Side-chain substitutions in a minibinder against an archease domain

The binder covers a mixed surface on an archease domain-containing protein from Nitrososphaerota. A helix face bearing acidic, aromatic and aliphatic side chains adjoins a hydrophobic patch, which is bordered by further glutamates.

Target sequence: MRLSYRILDHATDAIVEVRAGSLDEAFTAAGRAVAEITLDTGSVKEIEEREITASGEDLHYLLFNWLEEVIYQIITGGFAISRISAKISGDKRTVRASTFGEPIDLERHGFHVEIKAPTFHEMEIDESDGVRLRFLLDL

Starting binder sequence (73 residues): MSEEERKLVEEYEQAVKDFAESLEEAKKQFEEDMKKSKDKDKVYEEFKRQVRYAEHDFVGSLFHIRLKLKKIQ

The two are predicted to dock like this:
């Protein structure tokens, strides 16, 4: 599994790229990118478990809706995530995930940047050789 | 009250206004769509999505205001 992300010039977007062996691993890594871009996950303790469920008509909508739910749990839910375990349904229309972490503590967790939303712009999903994801996050 | 504190109050007031406007627009769109649509479940789901976006924007604004307040303290 490989995950890379970077903040583009002028801090308007982040670009995320994932290579993984399965959709489960790919969506897990995508969610991890959201958490790591938002705050310092290395200091987050896994003292609470929460859940996320998302659905979509196809993989592009599923990924978009998954990313929206992860963003929502962090900012609106006030939850700092250390670890994610995502499972994609057989029909590829549902993701169910466990997230592990604790309430956000601004002193200990820091804060990098708020992600406002994912985008469909230049979103790529390729399953031809493992799974490759590429997507942009609006900052 | 310092100038920095006054600016934070203004940011809060603007966030509240923006939230209220977003909710009012979502309500108007929901009412219009409910009159016209045969798929009312879809209209309801879109309304919920718009409310969630409004909530997210509002909480995000409060989060940024809190970060700025910590710098003053």
């Amino acid at each position: 599994m490989r995950l890379s992300y970077r903040i583009l010039d002028h801090a308007t977007d982040a670009i995320v790229e994932v290579r993984a062996g399965s959709l489960d691993e790919a969506f897990t890594a995508a969610g991890r990118a959201v958490a790591e871009i938002t705050l310092d996950t290395g200091s987050v303790k896994e003292i609470e478990e929460r859940e996320i469920t998302a659905s979509g008509e196809d993989l592009h909508y599923l990924l978009f809706n998954w990313l929206e739910e992860v963003i929502y749990q962090i900012i609106t839910g006030g939850f700092a995530i250390s670890r994610i375990s995502a499972k994609i349904s057989g029909d590829k229309r549902t993701v169910r995930a466990s997230t592990f972490g604790e309430p956000i503590d601004l002193e200990r967790h820091g804060f990098h940047v708020e992600i406002k939303a994912p985008t469909f712009h230049e979103m790529e999903i390729d399953e031809s050789d493992g799974v490759r994801l590429r997507f942009l996050l609006d900052l | 009250m310092s100038e920095e504190e006054r600016k934070l109050v203004e940011e809060y007031e603007q966030a509240v206004k923006d939230f209220a406007e977003s909710l009012e627009e979502a309500k108007k769109q929901f009412e219009e769509d409910m009159k016209k649509s045969k798929d009312k479940d879809k209209v309801y789901e879109e309304f919920k999505r718009q409310v969630r976006y409004a909530e997210h924007d509002f909480v995000g604004s409060l989060f940024h205001i809190r970060l700025k307040l910590k710098k003053i303290q």

All structures and binding effects described here are computed, and none is measured. Each candidate carries one substitution in the binder's second helix and is compared with the parent sequence, the best design up to that point.

Candidate 1 changes arginine 52 to leucine. The arginine forms a salt bridge with target Glu69 and packs against target Tyr72. With leucine present, the binder's hold is predicted to loosen. No reliable pose emerges, and the loss of the charge pair is a plausible cause.

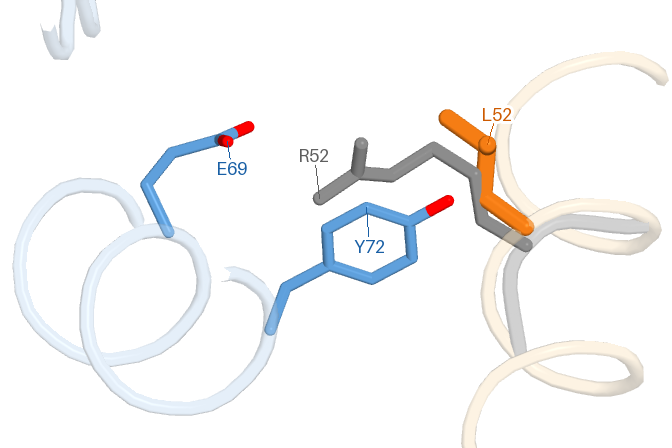
Arginine 52 (gray) to leucine (orange), overlaid on the parent pose, with target Glu69 and Tyr72 (blue). Here and below, any dashes link polar atoms that lie close in one sampled model; the text follows the consensus of the predictions, so the two can differ.

Candidate 2 changes the same arginine 52 to valine. Relative to the parent sequence, the predicted interaction is weaker. The binder cannot be placed with confidence. Valine is uncharged and short, so it probably replaces neither the Glu69 nor the Tyr72 contact with the target.

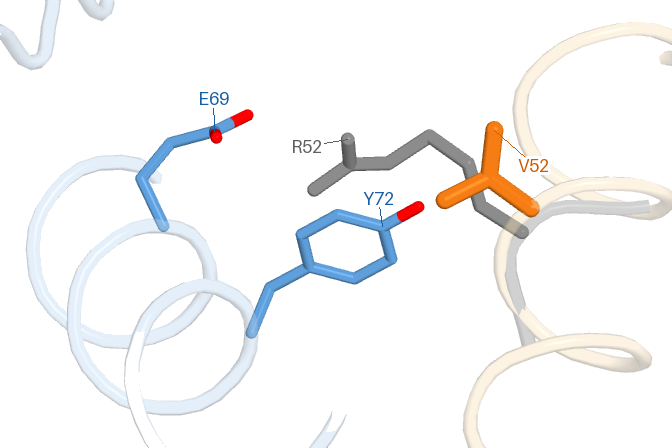
Arginine 52 to valine, overlaid on the parent pose, with target Glu69 and Tyr72.

Candidate 3 changes histidine 56, which rests against target Ile75, to arginine. The substitution hurts predicted binding. The pose is uncertain, but a long, charged side chain may fit poorly beside this aliphatic residue.

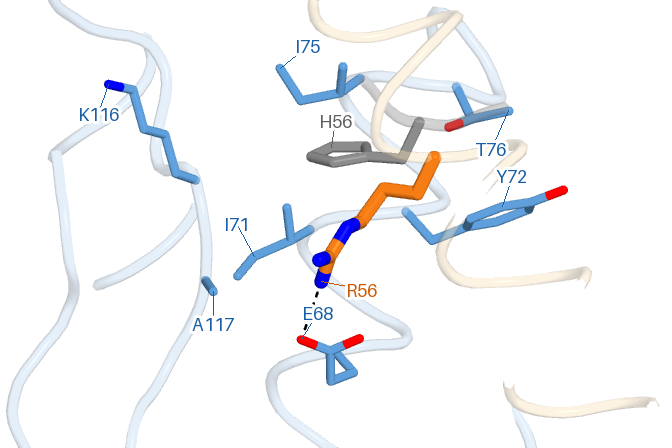
Histidine 56 to arginine, with target residues including Tyr72, Ile75 and Thr76.

Candidate 4 changes arginine 52, the partner of target Glu69 and Tyr72, to phenylalanine. This variant shows poorer predicted binding and has no dependable pose. A ring could in principle pack against the tyrosine, but it cannot pair with the glutamate.

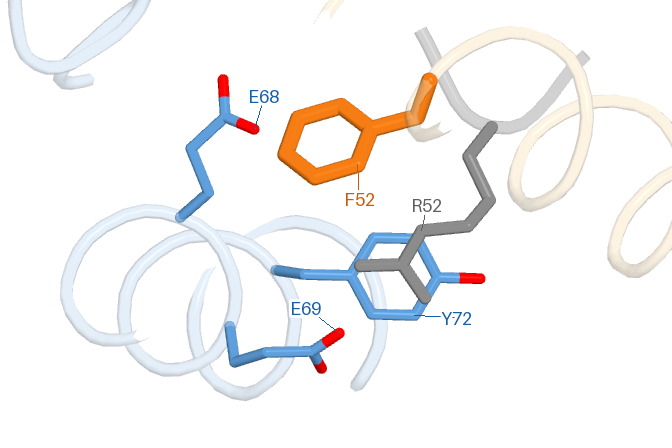
Arginine 52 to phenylalanine, with target Glu68, Glu69 and Tyr72.

Candidate 5 changes glutamate 55 to lysine. The glutamate hydrogen-bonds to target Tyr72 and lies against target Thr76. With lysine in place, the modelled hold loosens. The binding geometry is unresolved, although lysine's amine cannot accept a hydrogen bond from the tyrosine hydroxyl as a carboxylate can.

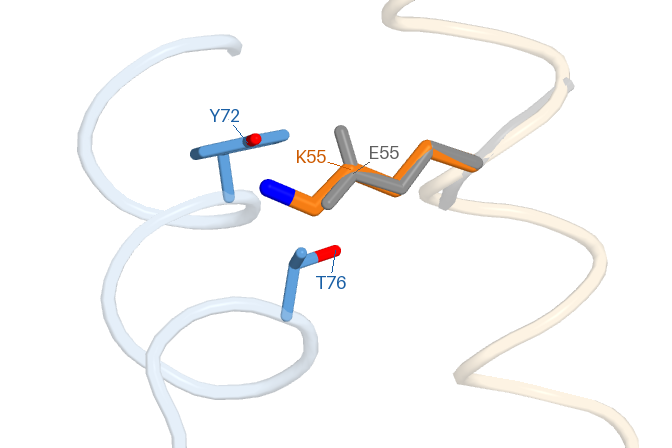
Glutamate 55 to lysine, overlaid on the parent pose, with target Tyr72 and Thr76.

Candidate 6 changes phenylalanine 63 to methionine. The ring packs against target Ile104, Leu106 and Phe111. The computed interaction becomes stronger, and the substitution enters the parent sequence. Methionine keeps the Phe111 contact and reaches target Ile75, giving up Ile104 and Leu106. Its flexibility may suit the patch, though the contacts alone do not explain the gain.

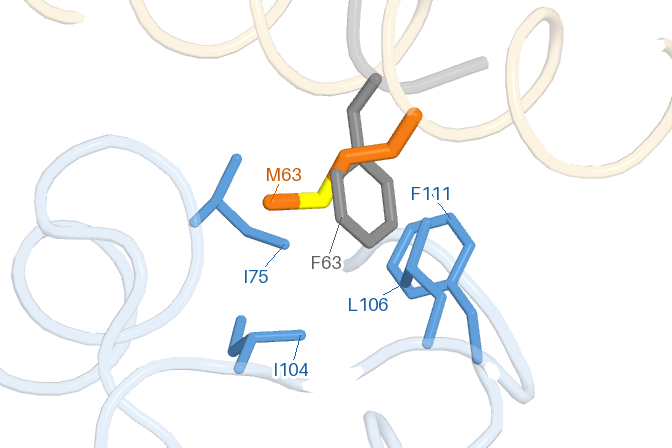
Phenylalanine 63 to methionine, with target Ile75, Ile104, Leu106 and Phe111.

Candidate 7 changes arginine 49, which forms a salt bridge with target Glu68, to methionine. This is predicted to impair binding. No trustworthy pose results. Methionine retains much of the length but none of the charge, suggesting that the charge matters.

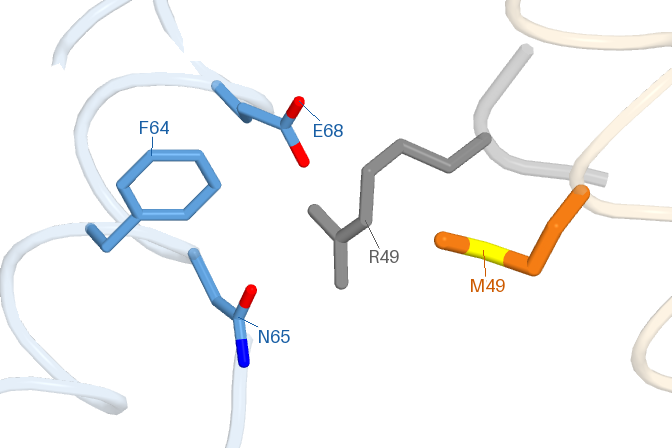
Arginine 49 to methionine, with target Phe64, Asn65 and Glu68.

Candidate 8 changes glutamate 55 to lysine, now alongside binder Met63. The glutamate still hydrogen-bonds to target Tyr72 in this parent. The variant shows far poorer predicted binding, and its placement is again uncertain. Removal of the hydrogen-bond acceptor could account for the result in both backgrounds.

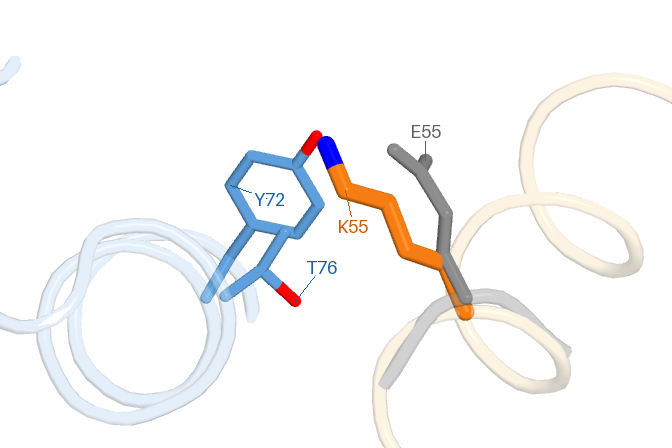
Glutamate 55 to lysine, overlaid on the Met63 parent pose, with target Tyr72 and Thr76.

Candidate 9 changes aspartate 57 to glutamate. The aspartate sits near the like charge of target Glu114. With glutamate present, the hold is expected to loosen. The new side chain only grazes Glu114. Binder Tyr53 loses its hydrogen bond to target Glu68, and binder His64 its packing against target Phe111, so the extra length may unsettle the helix's fit.

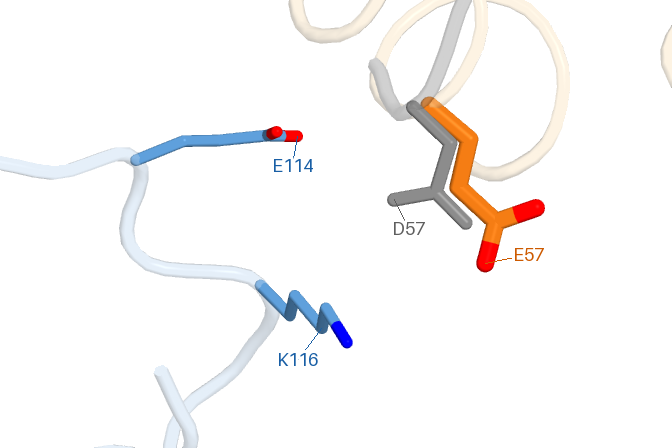
Aspartate 57 to glutamate, with target Glu114 and Lys116.

Candidate 10 changes glycine 60 to alanine. The glycine makes only glancing contact with target Ile75, Phe111 and Glu114. The predicted interaction is far stronger, and alanine is carried forward. It packs against Glu114, while binder Met63 gains contact with target Ile104 and Leu106. The methyl group probably fills a small gap, and alanine also favors a helix more than glycine does.

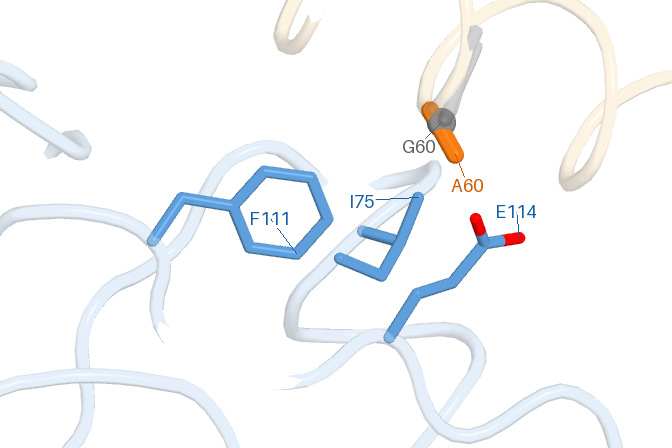
Glycine 60 to alanine, with target Ile75, Phe111 and Glu114.

Candidate 11 changes arginine 52 to phenylalanine in the Ala60 parent, where the arginine still engages target Glu69 and Tyr72. The substitution harms computed binding. The ring packs against target Glu68 and Tyr72, and binder Val59 gains contact with target Thr76. This packing apparently does not make up for the salt bridge.

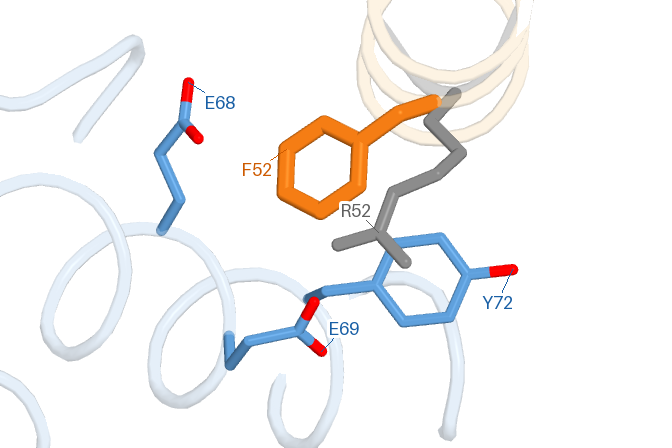
Arginine 52 to phenylalanine in the Ala60 background, with target Glu68, Glu69 and Tyr72.

Candidate 12 changes histidine 56 to asparagine. Here the histidine packs against target Ile75 and hydrogen-bonds to target Glu114 and the Ile115 backbone. The variant shows better predicted binding and becomes the parent sequence. Asparagine packs against target Tyr72 and Ile75, and hydrogen-bonds to target Thr76 through side-chain and backbone atoms.

Binder Arg49 and Tyr53 gain packing against target Glu68, as does binder Glu55 against Tyr72. Binder Met63 leaves Ile75, and binder His64 loses its hydrogen bond to Glu114. A compact polar residue may let the binder settle closer to the target helix, consistent with the result for the longer arginine.

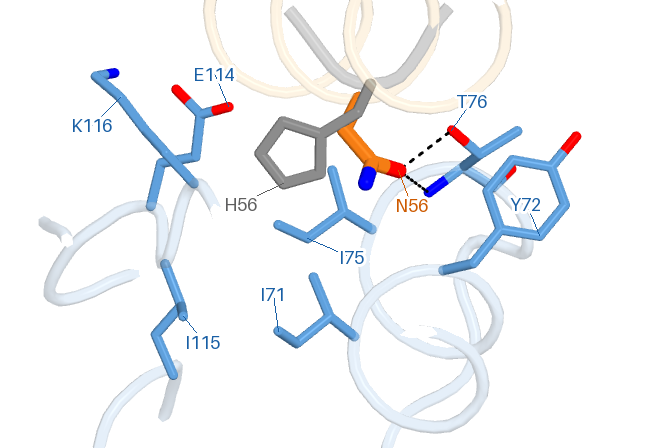
Histidine 56 to asparagine, with target residues including Tyr72, Ile75, Thr76, Glu114 and Ile115.

Candidate 13 changes arginine 52, still in contact with target Glu69 and Tyr72, to isoleucine. With isoleucine present, the predicted hold loosens greatly, and no reliable pose is found. The salt bridge is forfeited, and branching near the backbone may add a cost within the helix.

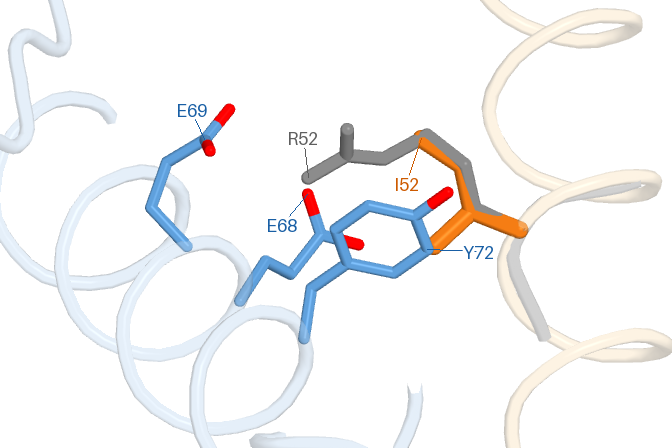
Arginine 52 to isoleucine, overlaid on the parent pose, with target Glu68, Glu69 and Tyr72.

Candidate 14 changes alanine 60, which packs against target Phe111 and Glu114, to methionine. The modelled interaction is weaker. Methionine keeps both contacts and adds target Ile75. However, binder Asp57 loses its backbone hydrogen bond to Glu114, and binder Met63 loses target Ile104. The added bulk probably displaces these neighbors.

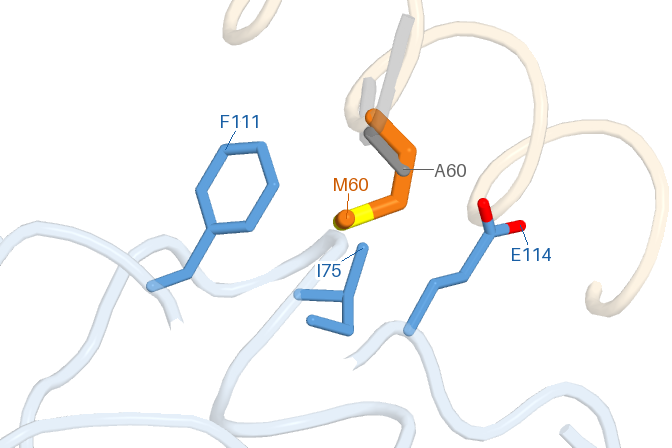
Alanine 60 to methionine, with target Ile75, Phe111 and Glu114.

Candidate 15 changes aspartate 57 to arginine. The aspartate makes a backbone hydrogen bond to target Glu114, despite their like charges. The substitution severely hurts predicted binding. Arginine forms no salt bridge and scarcely meets Glu114. Binder Val59, Met63 and Leu67 lose their packing against target Thr76, Ile104 and Leu106, respectively. As with glutamate, a longer side chain seems to disturb the fit.

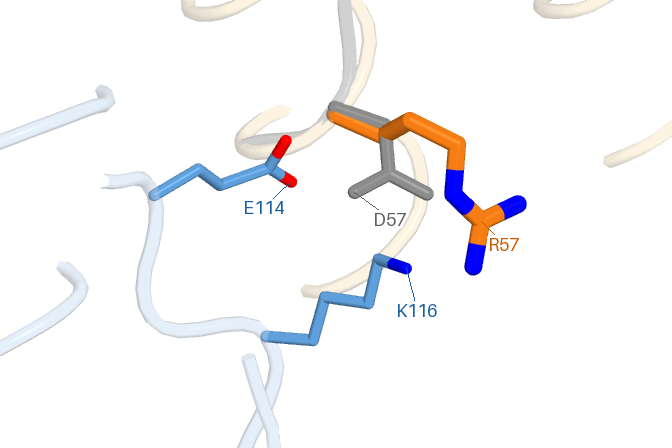
Aspartate 57 to arginine, with target Glu114 and Lys116.

Candidate 16 changes alanine 60, seated against target Phe111 and Glu114, to glutamine. The variant shows poorer computed binding. Glutamine retains these contacts, reaches target Ile75 and hydrogen-bonds to the backbone of target Ile115. Binder His64 gains packing and a hydrogen bond with Glu114, but binder Asp57 parts from that residue and binder Val59 from target Thr76. The site again appears too tight for a long side chain.

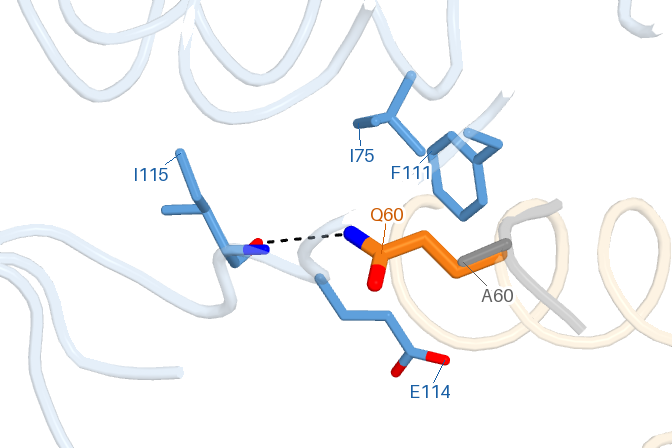
Alanine 60 to glutamine, with target Ile75, Phe111, Glu114 and Ile115.

Candidate 17 changes arginine 52, with its contacts to target Glu69 and Tyr72, to methionine. With methionine present, the hold is predicted to loosen. The side chain packs against target Glu68 and Tyr72. Like every nonpolar replacement tried here, it lacks the charge to pair with Glu69, which is the likely shared cause.

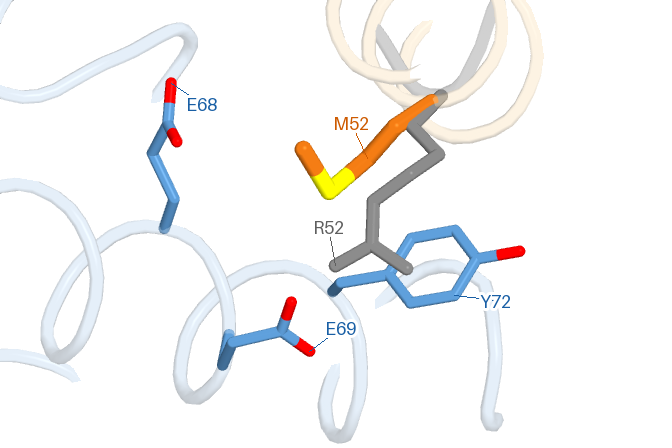
Arginine 52 to methionine, with target Glu68, Glu69 and Tyr72.

The best design overall is candidate 12, which combines phenylalanine 63 to methionine, glycine 60 to alanine and histidine 56 to asparagine. Its interface is modelled with confidence, and its predicted binding is far better than that of the starting design.

Final binder sequence: MSEEERKLVEEYEQAVKDFAESLEEAKKQFEEDMKKSKDKDKVYEEFKRQVRYAENDFVASLMHIRLKLKKIQ

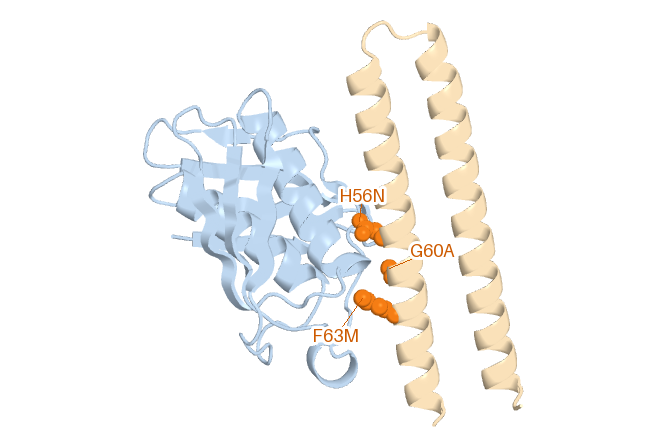
The final complex, with the target in pale blue, the binder in pale orange and the substituted side chains as orange spheres.

Along the target helix, the predictions favor arginines at binder positions 49 and 52, paired with target Glu68 and Glu69, and a glutamate at 55 to hydrogen-bond with target Tyr72. In the center they favor small side chains: asparagine at 56 beside target Ile75 and Thr76, aspartate at 57 near target Glu114, and alanine at 60 against target Phe111 and Glu114. Over the hydrophobic patch of target Ile104, Leu106 and Phe111, a flexible methionine at 63 is preferred to phenylalanine. Binder Tyr53, Val59, His64, Arg66, Leu67 and Lys70 also make contacts, the last a salt bridge with target Glu107, but these positions remain untested.

The predictions disfavor nonpolar replacements for the arginines at 49 and 52, lysine at 55, and long side chains at 56, 57 or 60, even where these add contacts or offer a complementary charge.